# Shaping a minibinder against an archaeal TIGR00289 protein

The target was a TIGR00289 family protein from Archaea, possibly a single domain of it. Its binding site consisted largely of loops, bordered by helices and a little strand, and mixed aromatic side chains, acidic groups and exposed backbone.

Target sequence: MKLGVLFSGGKDSTYALFKAMQNDEVVCLISVISKNKESYMFHTPNIEITDLQAEAIGLPLIKKETKGEKEKELEDLKEVIEEAKEKYEIEGIVTGAIESVYQSERIQKICNDLELKCINPIWKINQEKLLKELVEKKFKVIVSGVFAYKLDESWLGTEIDEDAIKKLVELKEQYQISPSGEGGEIETTVLDAPFFKKRIEILESEKRMDNDSGVFLIKKAKLVNK

Starting minibinder, 90 residues: MNLDGVPVSPVRHIEGTSDGEIKVLIFAVIDEGDDGDIEDLIQFEVRVDEDGEASVTVPEEYEDDVSEEFIERVKKKARKRVRRYLNKTL

The two are predicted to dock like this:
Amino acid sequence: MKLGVLFSGGKDSTYALFKAMQNDEVVCLISVISKNKESYMFHTPNIEITDLQAEAIGLPLIKKETKGEKEKELEDLKEVIEEAKEKYEIEGIVTGAIESVYQSERIQKICNDLELKCINPIWKINQEKLLKELVEKKFKVIVSGVFAYKLDESWLGTEIDEDAIKKLVELKEQYQISPSGEGGEIETTVLDAPFFKKRIEILESEKRMDNDSGVFLIKKAKLVNK
Amino acid sequence: MNLDGVPVSPVRHIEGTSDGEIKVLIFAVIDEGDDGDIEDLIQFEVRVDEDGEASVTVPEEYEDDVSEEFIERVKKKARKRVRRYLNKTL
Repeated sequence: MKLGVLFSGGKDSTYALFKAMQNDEVVCLISVISKNKESYMFHTPNIEITDLQAEAIGLPLIKKETKGEKEKELEDLKEVIEEAKEKYEIEGIVTGAIESVYQSERIQKICNDLELKCINPIWKINQEKLLKELVEKKFKVIVSGVFAYKLDESWLGTEIDEDAIKKLVELKEQYQISPSGEGGEIETTVLDAPFFKKRIEILESEKRMDNDSGVFLIKKAKLVNK
Repeated sequence: MNLDGVPVSPVRHIEGTSDGEIKVLIFAVIDEGDDGDIEDLIQFEVRVDEDGEASVTVPEEYEDDVSEEFIERVKKKARKRVRRYLNKTL
């Protein structure tokens, strides 16, 4: 089955991509880019790094810029998926959805309207298990955003490794933070994975903190041979 | 006690119902500790609907301690968390 993957460049969508590649033919990546920080669906730090990620993976990337209007974001998503169907003859869409019935139902409706299958390869995966699998399978994942109490500036730009997982589990127990950021506490950027043909090296970055929120801005990066 | 100046921080969402609401936990952080430990957290459950309208459940023991301005701060944090939550799957 020819698949397009909804791709943010974070750990969830990248792991879903990996899973989809095991059983089907992934022919494109699909991203929605928002310049409005108040966007309800597509506010992602470092979304522009997705061009480098797509090149590192070796897959074409279809992007659509959304204006950030609340109800038009789903229309923009549907339009870019329809474009992918026309251009790459996709038969299904892959998402990184884990627990959000609300969001998965909205994507499923778009897929039904466009006569596409909707596939969620990591649906209901245990959060700690997800993180452990990423480390075991040698995904290089950095924290690119923090949005909860006790997630301070020191987290920005750090790699999610065995030590980071232990700390995240402790934060879950003490403060009910989701260890994989399922509640929106953490945003991530994948710099390498086993199926990447090249890896991403960060050359310049900036940390920005605003009260209880922070982002790791990647200002310059390049592809490096593995 | 007056909660107007107390920092609020989102922690996690609670999976919403099939009627389209998302539940979010927001903590008011009372920094009464002396070495960075947080001794008191007041939990507020916030429901955010499809239109972004938020409603806050105030714990009974704090109903007299919250202002409209504080409630609006809690709502604002919840809406922001719901946006991040919804953006994760894309």

The binder's strands lay near target Tyr149 and Tyr175 to Ile177, while its helix and tail reached toward target Phe147, Gly183 and Gln103. Each round applied one or more swaps to the best design so far. All structures and effects here were computed, by predicting each complex and rating its interface, and none was measured.

## The helix and the tail

Round 1 tried L41I+R83E+K88R+L90F. With these swaps in place, predicted binding was about the same as for the starting design, which was retained. Binder Ile41 rested against target Tyr175 as the leucine had. Binder position 83 let go of target Tyr40, and position 88 lost its contacts, including a salt bridge to target Asp12.

Meanwhile, the pose shifted. Binder Phe90 stayed against target Leu77, reached Gln103 and Ile107, and formed a backbone hydrogen bond with target Ser8. Gains and losses may have cancelled.

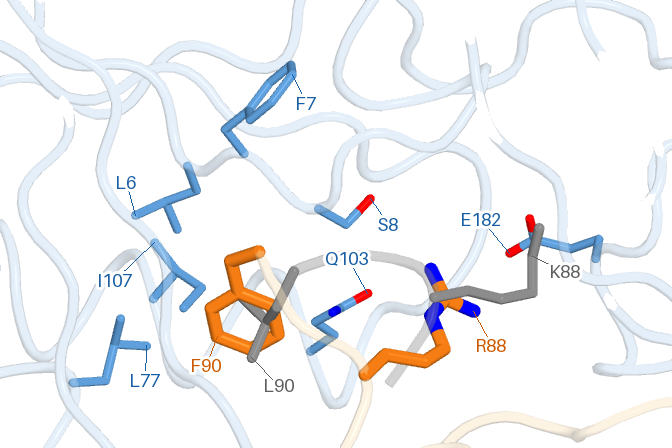
L90F and K88R near target Ser8, Leu77, Gln103 and Ile107, with old side chains in gray, new ones in orange and target residues in blue. The close-ups each come from a single predicted structure, whose polar contacts are dashed; only those that persist from model to model count as bonds in the text.

Round 2 made the single helix swap R81H, which was classed as neutral for predicted affinity and was not kept. Binder Arg81 had hydrogen-bonded to the backbone of target Phe147 and Gly183 and touched Gly184. Histidine simply leaned on target Phe147. Contact between the rings may have made up for the bonds that the longer arginine could reach.

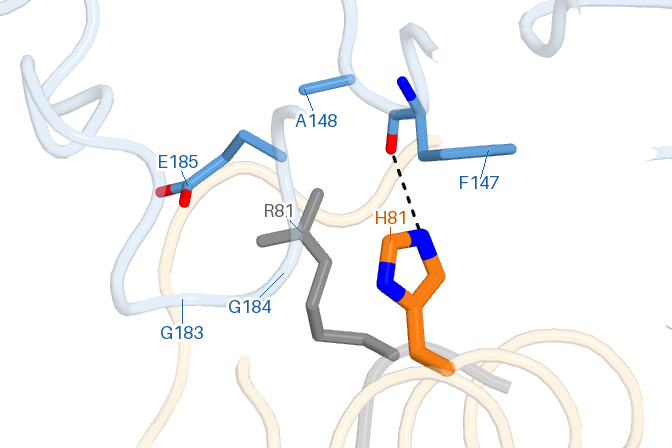
R81H beside target Phe147, Gly183 and Gly184.

For the binder carrying F27V+V82R+N87R+T89N in round 3, modelled association was favored over the starting design, and all four swaps were carried forward. On the second strand, binder position 27 moved from target Gln176 to Tyr149. Binder Arg82, like the valine before it, had no stable partner, and Arg87 only grazed target Ser34, Asn36 and Gln103. Binder Asn89 kept the threonine's hydrogen bond to target Gln103 without its close packing.

The pose shifted too. Binder Pro10 gained a backbone hydrogen bond with target Tyr149 and binder Ser9 bonded to target Asp212, while binder Tyr85 left target Ser100. The new seating of the first strand may have been the benefit, but no single swap could be credited.

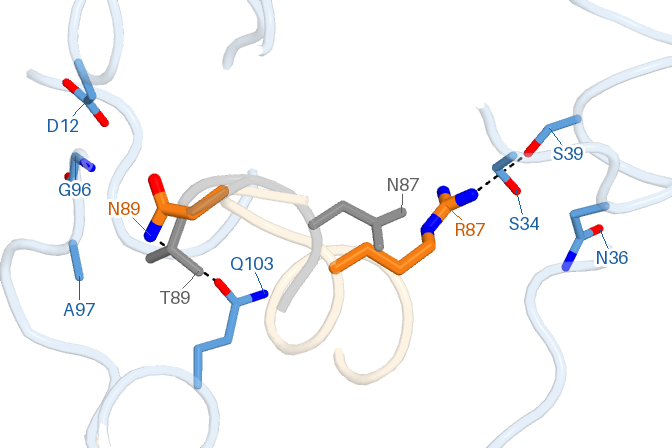
N87R and T89N near target Ser34, Asn36 and Gln103.

## The strands around target Tyr149

Once V29P was made in round 4, the binder was predicted to grip more tightly than the best design so far, and the proline stayed. Binder Val29, on the second strand, had sat against target Tyr149, whereas proline only brushed it. A salt bridge from binder Glu39 to target Lys150 also disappeared. These contacts did not explain the gain, though proline's restricted backbone may have suited the local shape.

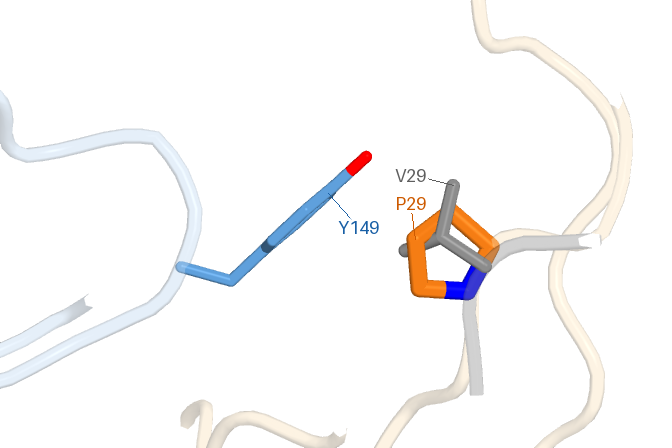
V29P next to target Tyr149.

Round 5 brought S9N+P10L+H13Q+R81W. With this set in place, computed binding was far weaker than for the best design so far, and it was dropped. Binder Asn9 lacked the serine's hydrogen bond to target Asp212, Leu10 preserved the backbone bond with target Tyr149, and position 13 remained without a steady partner. In the helix, binder Trp81 lay across target Phe147 and Gly183 to Glu185 but lost the arginine's hydrogen bonds. Histidine had given up those bonds with no clear cost, so their loss alone seemed an unlikely explanation.

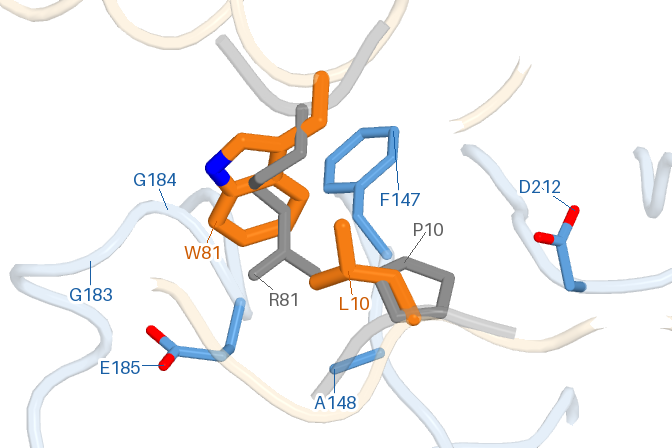
R81W and P10L with target Phe147, Gly183 to Glu185, and Asp212.

The round 6 mutant, R12E+I38Y+E39K+E50K, was classed as strongly reducing predicted affinity and was set aside. Binder Arg12 had lain against target Ile177 and Ser178. Glutamate kept the latter contact and moved toward target Gln176, pairing with its backbone. The other three binder positions had little or no contact before or after. An acid near target Glu185 may have been unwelcome, but three simultaneous charge reversals left the cause open.

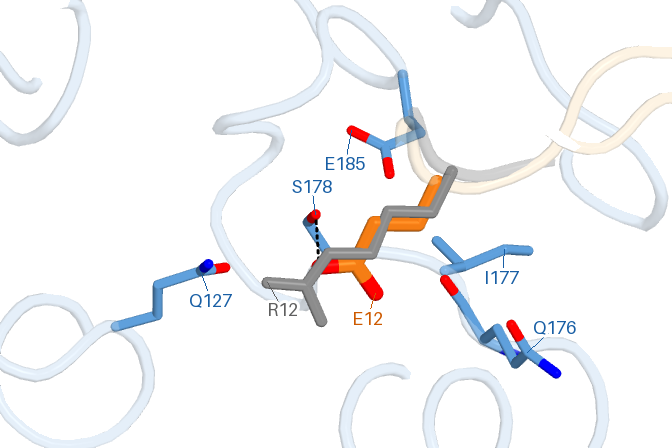
R12E among target Gln176, Ile177, Ser178 and Glu185.

For the binder carrying S9Q in round 7, predicted association was disfavored relative to the best design so far, so serine remained. Glutamine still touched target Tyr149 and Asp212 but no longer hydrogen-bonded to the aspartate. The longer, more flexible side chain apparently gave up a well-placed bond and offered too little in return.

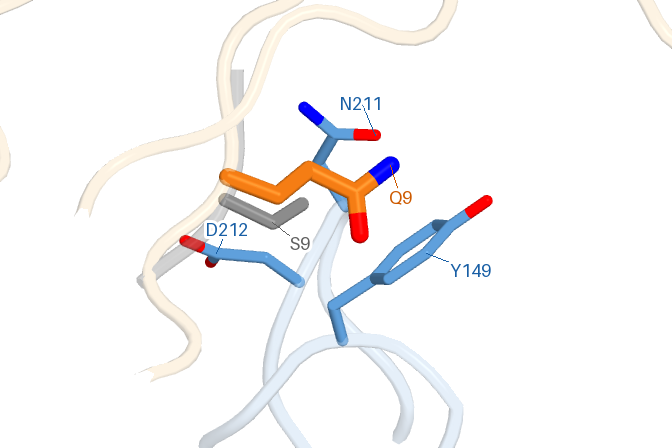
S9Q beside target Tyr149, Asn211 and Asp212.

Once V11K+R12H+S18L+D19M was made in round 8, the binder was expected to hold on more loosely than the best design so far, and the set was discarded. Binder position 11 moved from target Tyr149 to Tyr175 and Gln176, and position 12 traded target Ile177 and Ser178 for Gln176. In the following loop, binder Leu18 added contact with target Val101 and Glu105, while binder Met19 stayed peripheral. Disturbance of the first strand may have outweighed the extra loop contact.

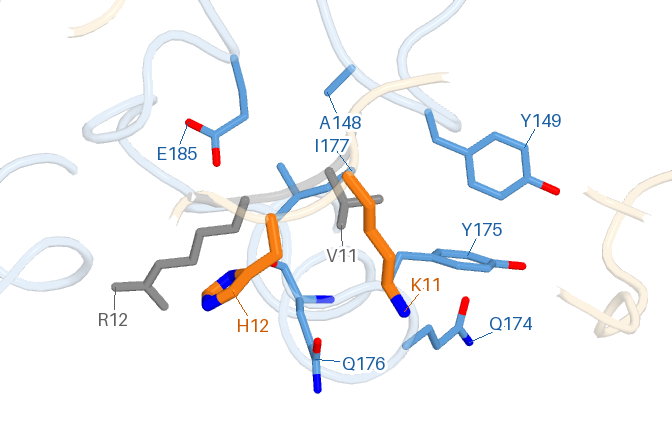
R12H and V11K near target Tyr149, Tyr175, Gln176 and Ile177.

With R12P in place in round 9, modelled binding was weaker than for the best design so far, and arginine was retained. Proline touched target Ala148 and Ile177 but left Ser178, and binder Ser9 lost its hydrogen bond to target Asp212. Proline has no positive charge and no backbone amide hydrogen, so either the missing arginine or a distorted strand could have been responsible.

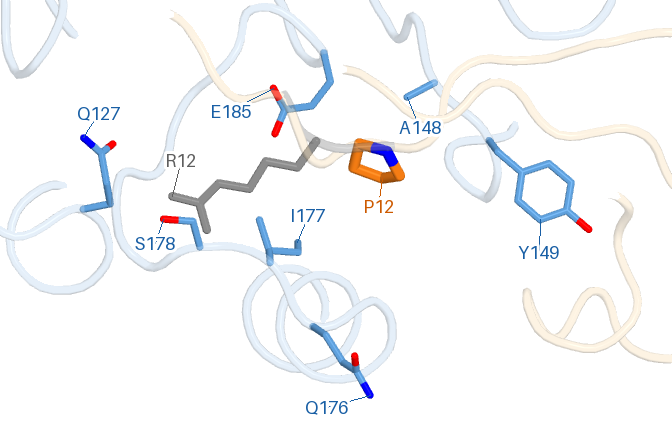
R12P with target Ala148, Ile177 and Ser178.

Round 10's mutant, S9W, was classed as enhancing predicted affinity and became the best design so far. Tryptophan lay against target Tyr149 and Asp212 without the serine's hydrogen bond. Glutamine had lost that bond too and fared worse, which suggested that a broad, rigid ring could repay the loss where a flexible amide could not.

Further along the strand, binder Pro10 met target Asp212, binder Arg12 reached target Gly183, and binder His13 bonded to the backbone of target Glu182. In the tail, binder Lys88 lost its salt bridge to target Asp12.

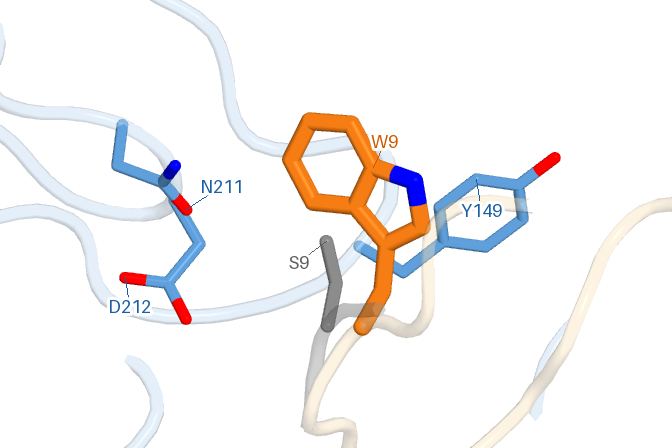
S9W beside target Tyr149, Asn211 and Asp212.

## The first strand and the target's glycine loop

For the binder carrying V11F in round 11, computed association was strongly disfavored relative to the best design so far, and the swap was rejected. Binder Val11 had nestled against target Ile177, whereas phenylalanine met Tyr149 and Tyr175 instead. Binder Arg12 left target Gly183, and binder His13 lost its hydrogen bonds to target Glu182 and Gly183. The larger ring seemed to lever the strand away from this glycine-rich loop.

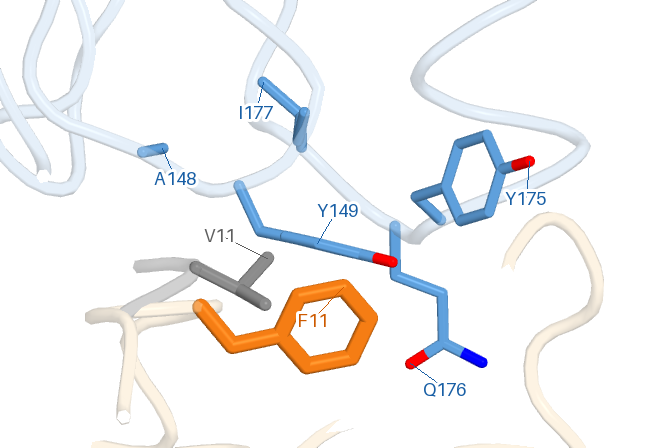
V11F among target Tyr149, Tyr175 and Ile177.

Once R12F+S18D+P29V+R82A was made in round 12, the predicted grip was far looser than that of the best design so far, and nothing was kept. Binder Arg12 had hydrogen-bonded to target Ser178 and lain along Gly183 and Glu185, a polar patch that phenylalanine only skimmed. Binder Asp18 lost the backbone bond to target Arg106, Val29 still touched target Tyr149, and position 82 had no steady contact either way. Losing Arg12 was a plausible cause, although the set also undid the helpful proline of round 4.

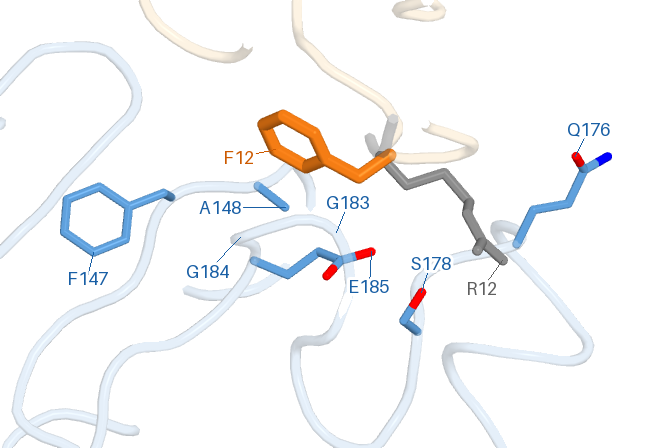
R12F near target Gln176, Ser178, Gly183 and Glu185.

Round 13 combined W9S+H13E+T17V+P29V. With these in place, predicted binding was much weaker than for the best design so far, which stood. Binder Ser9 kept target Tyr149 but lost Asp212. Binder Glu13 still touched target Gly183 but lacked the histidine's hydrogen bonds, and it brought a negative charge to an acidic loop. Binder Val17 lost a faint contact with target Tyr102, and Val29 stayed on target Tyr149. Two individually helpful swaps were reversed here, so the drop could not be pinned on position 13.

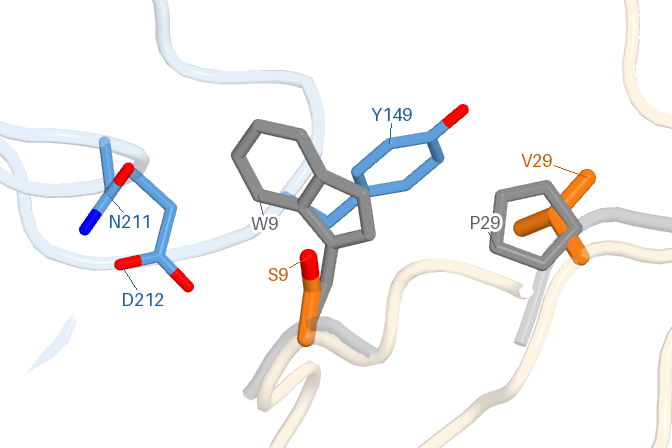
W9S and P29V with target Tyr149, Asn211 and Asp212.

## Across the helix and the sheet

The round 14 mutant, H13F+G20S+Y85R+L86F, fell in the class of sharply reduced predicted affinity and was not adopted. Binder Phe13 kept the backbone pairing with target Gly183 but lost the bond to Glu182. Binder positions 85 and 86 both left target Tyr102, with Arg85 bonding to target Ser100 and Phe86 turning to target Lys70. Binder Ser20 made only a glancing contact. Uncovering the tyrosine and loosening the hold on the glycine loop may both have contributed.

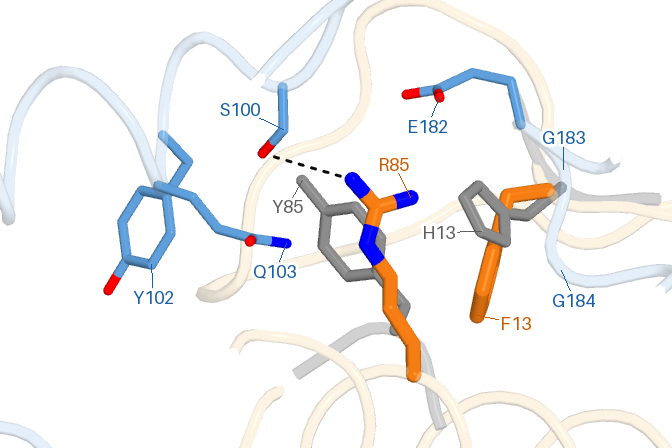
H13F and Y85R near target Ser100, Tyr102, Glu182 and Gly183.

For the binder carrying V11Y in round 15, modelled association was heavily disfavored relative to the best design so far, so valine stayed. Like phenylalanine, tyrosine exchanged target Ile177 for Tyr149 and Tyr175, and binder Arg12 and His13 again lost contacts with the glycine loop. The added hydroxyl offered no rescue, pointing to ring bulk as the likely problem.

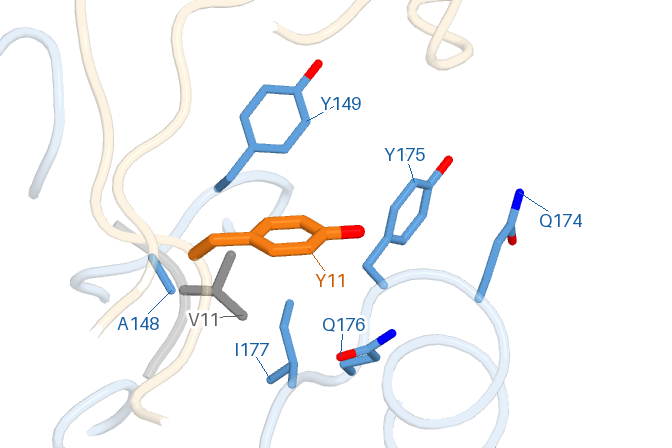
V11Y among target Tyr149, Tyr175 and Ile177.

Once K80Q was made in round 16, the binder was predicted to grip far more loosely than the best design so far, and lysine was kept. From the helix, binder Lys80 had formed a salt bridge with target Asp212, while neutral glutamine found no lasting partner. Binder Arg12 and His13 also lost glycine loop contacts, so the charge pair may have helped seat the wider interface.

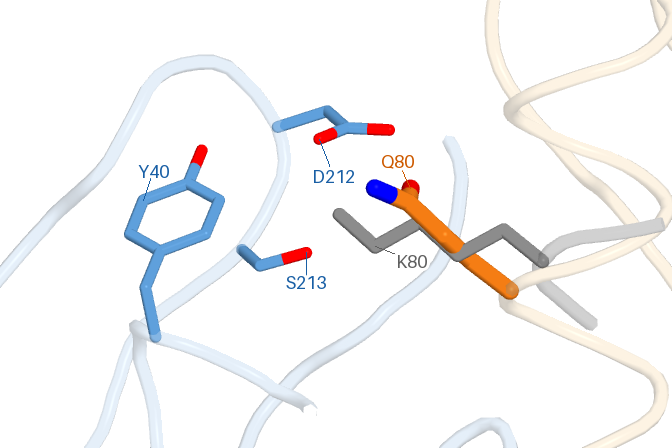
K80Q with target Tyr40, Asp212 and Ser213.

With E39H in place in round 17, computed binding was about level with the best design so far, which went unchanged. Binder Glu39, on the third strand, had only grazed target Tyr175, and histidine made no consistent contact. This edge position appeared to contribute little with either side chain.

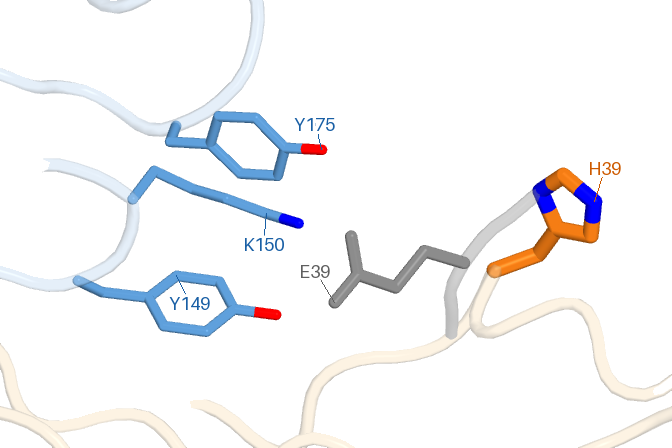
E39H near target Tyr149, Lys150 and Tyr175.

Round 18's mutant, P10L, was classed as greatly reducing predicted affinity and was left out. Binder Leu10 kept the backbone bond with target Tyr149, but a backbone hydrogen bond replaced the proline's packing against target Asp212. Binder Arg12 and His13 again lost glycine loop contacts. Proline probably held the strand in a favorable shape, and its removal may also have contributed to the drop in round 5.

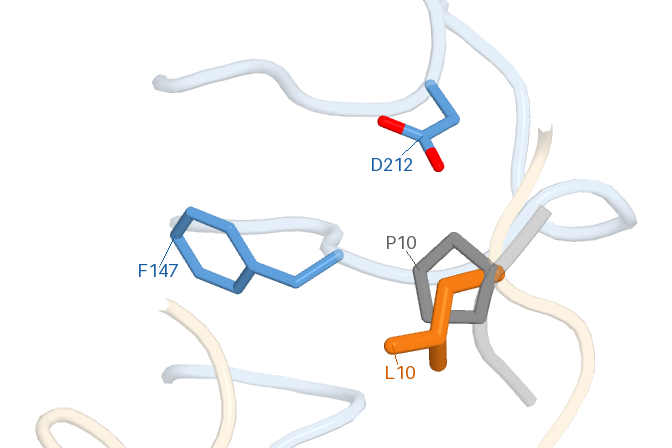
P10L beside target Phe147 and Asp212.

## The whole interface

The best design overall carried S9W+F27V+V29P+V82R+N87R+T89N. Its predicted binding was far better than that of the start, and its interface was modelled with confidence.

Final sequence: MNLDGVPVWPVRHIEGTSDGEIKVLIVAPIDEGDDGDIEDLIQFEVRVDEDGEASVTVPEEYEDDVSEEFIERVKKKARKRRRRYLRKNL

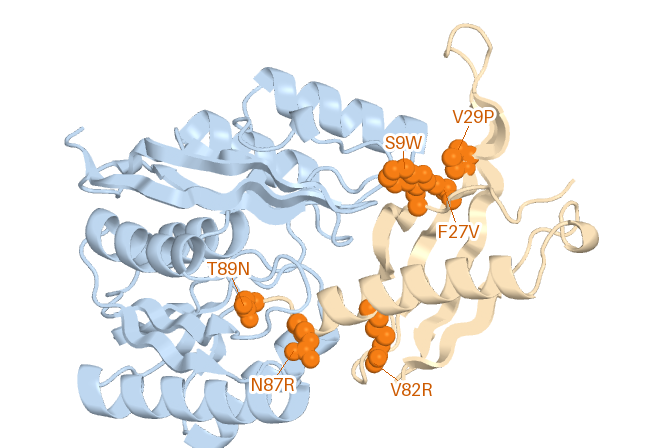
The final complex, with the target in pale blue, the binder in pale orange and the side chains that differ from the start as orange spheres.

The predictions favored a first strand fitted closely from target Tyr149 and Asp212 to the glycine loop. On the binder, that meant a broad aromatic at position 9, proline at 10 and a compact valine at 11 against target Ile177. Arg12 and His13 supplied hydrogen bonds, though most evidence for the former, and all for the latter, came from combined swaps. On the second strand, proline was preferred to valine at 29.

On the helix, the predictions favored a positive charge at binder position 80, facing target Asp212. Binder Lys77, Arg84, Arg87 and the tail's Lys88 also paired with target acids, and binder Tyr85 and Leu86 covered target Tyr102, but none of these was tested alone. Binder positions 39 and 81 tolerated histidine.

The changes to avoid, by these predictions, were aromatic rings at binder position 11, glutamine at 9, leucine at 10, proline at 12 and a neutral glutamine at 80. New contacts elsewhere did not rescue the variants whose first strand lost contact with the target's glycine loop.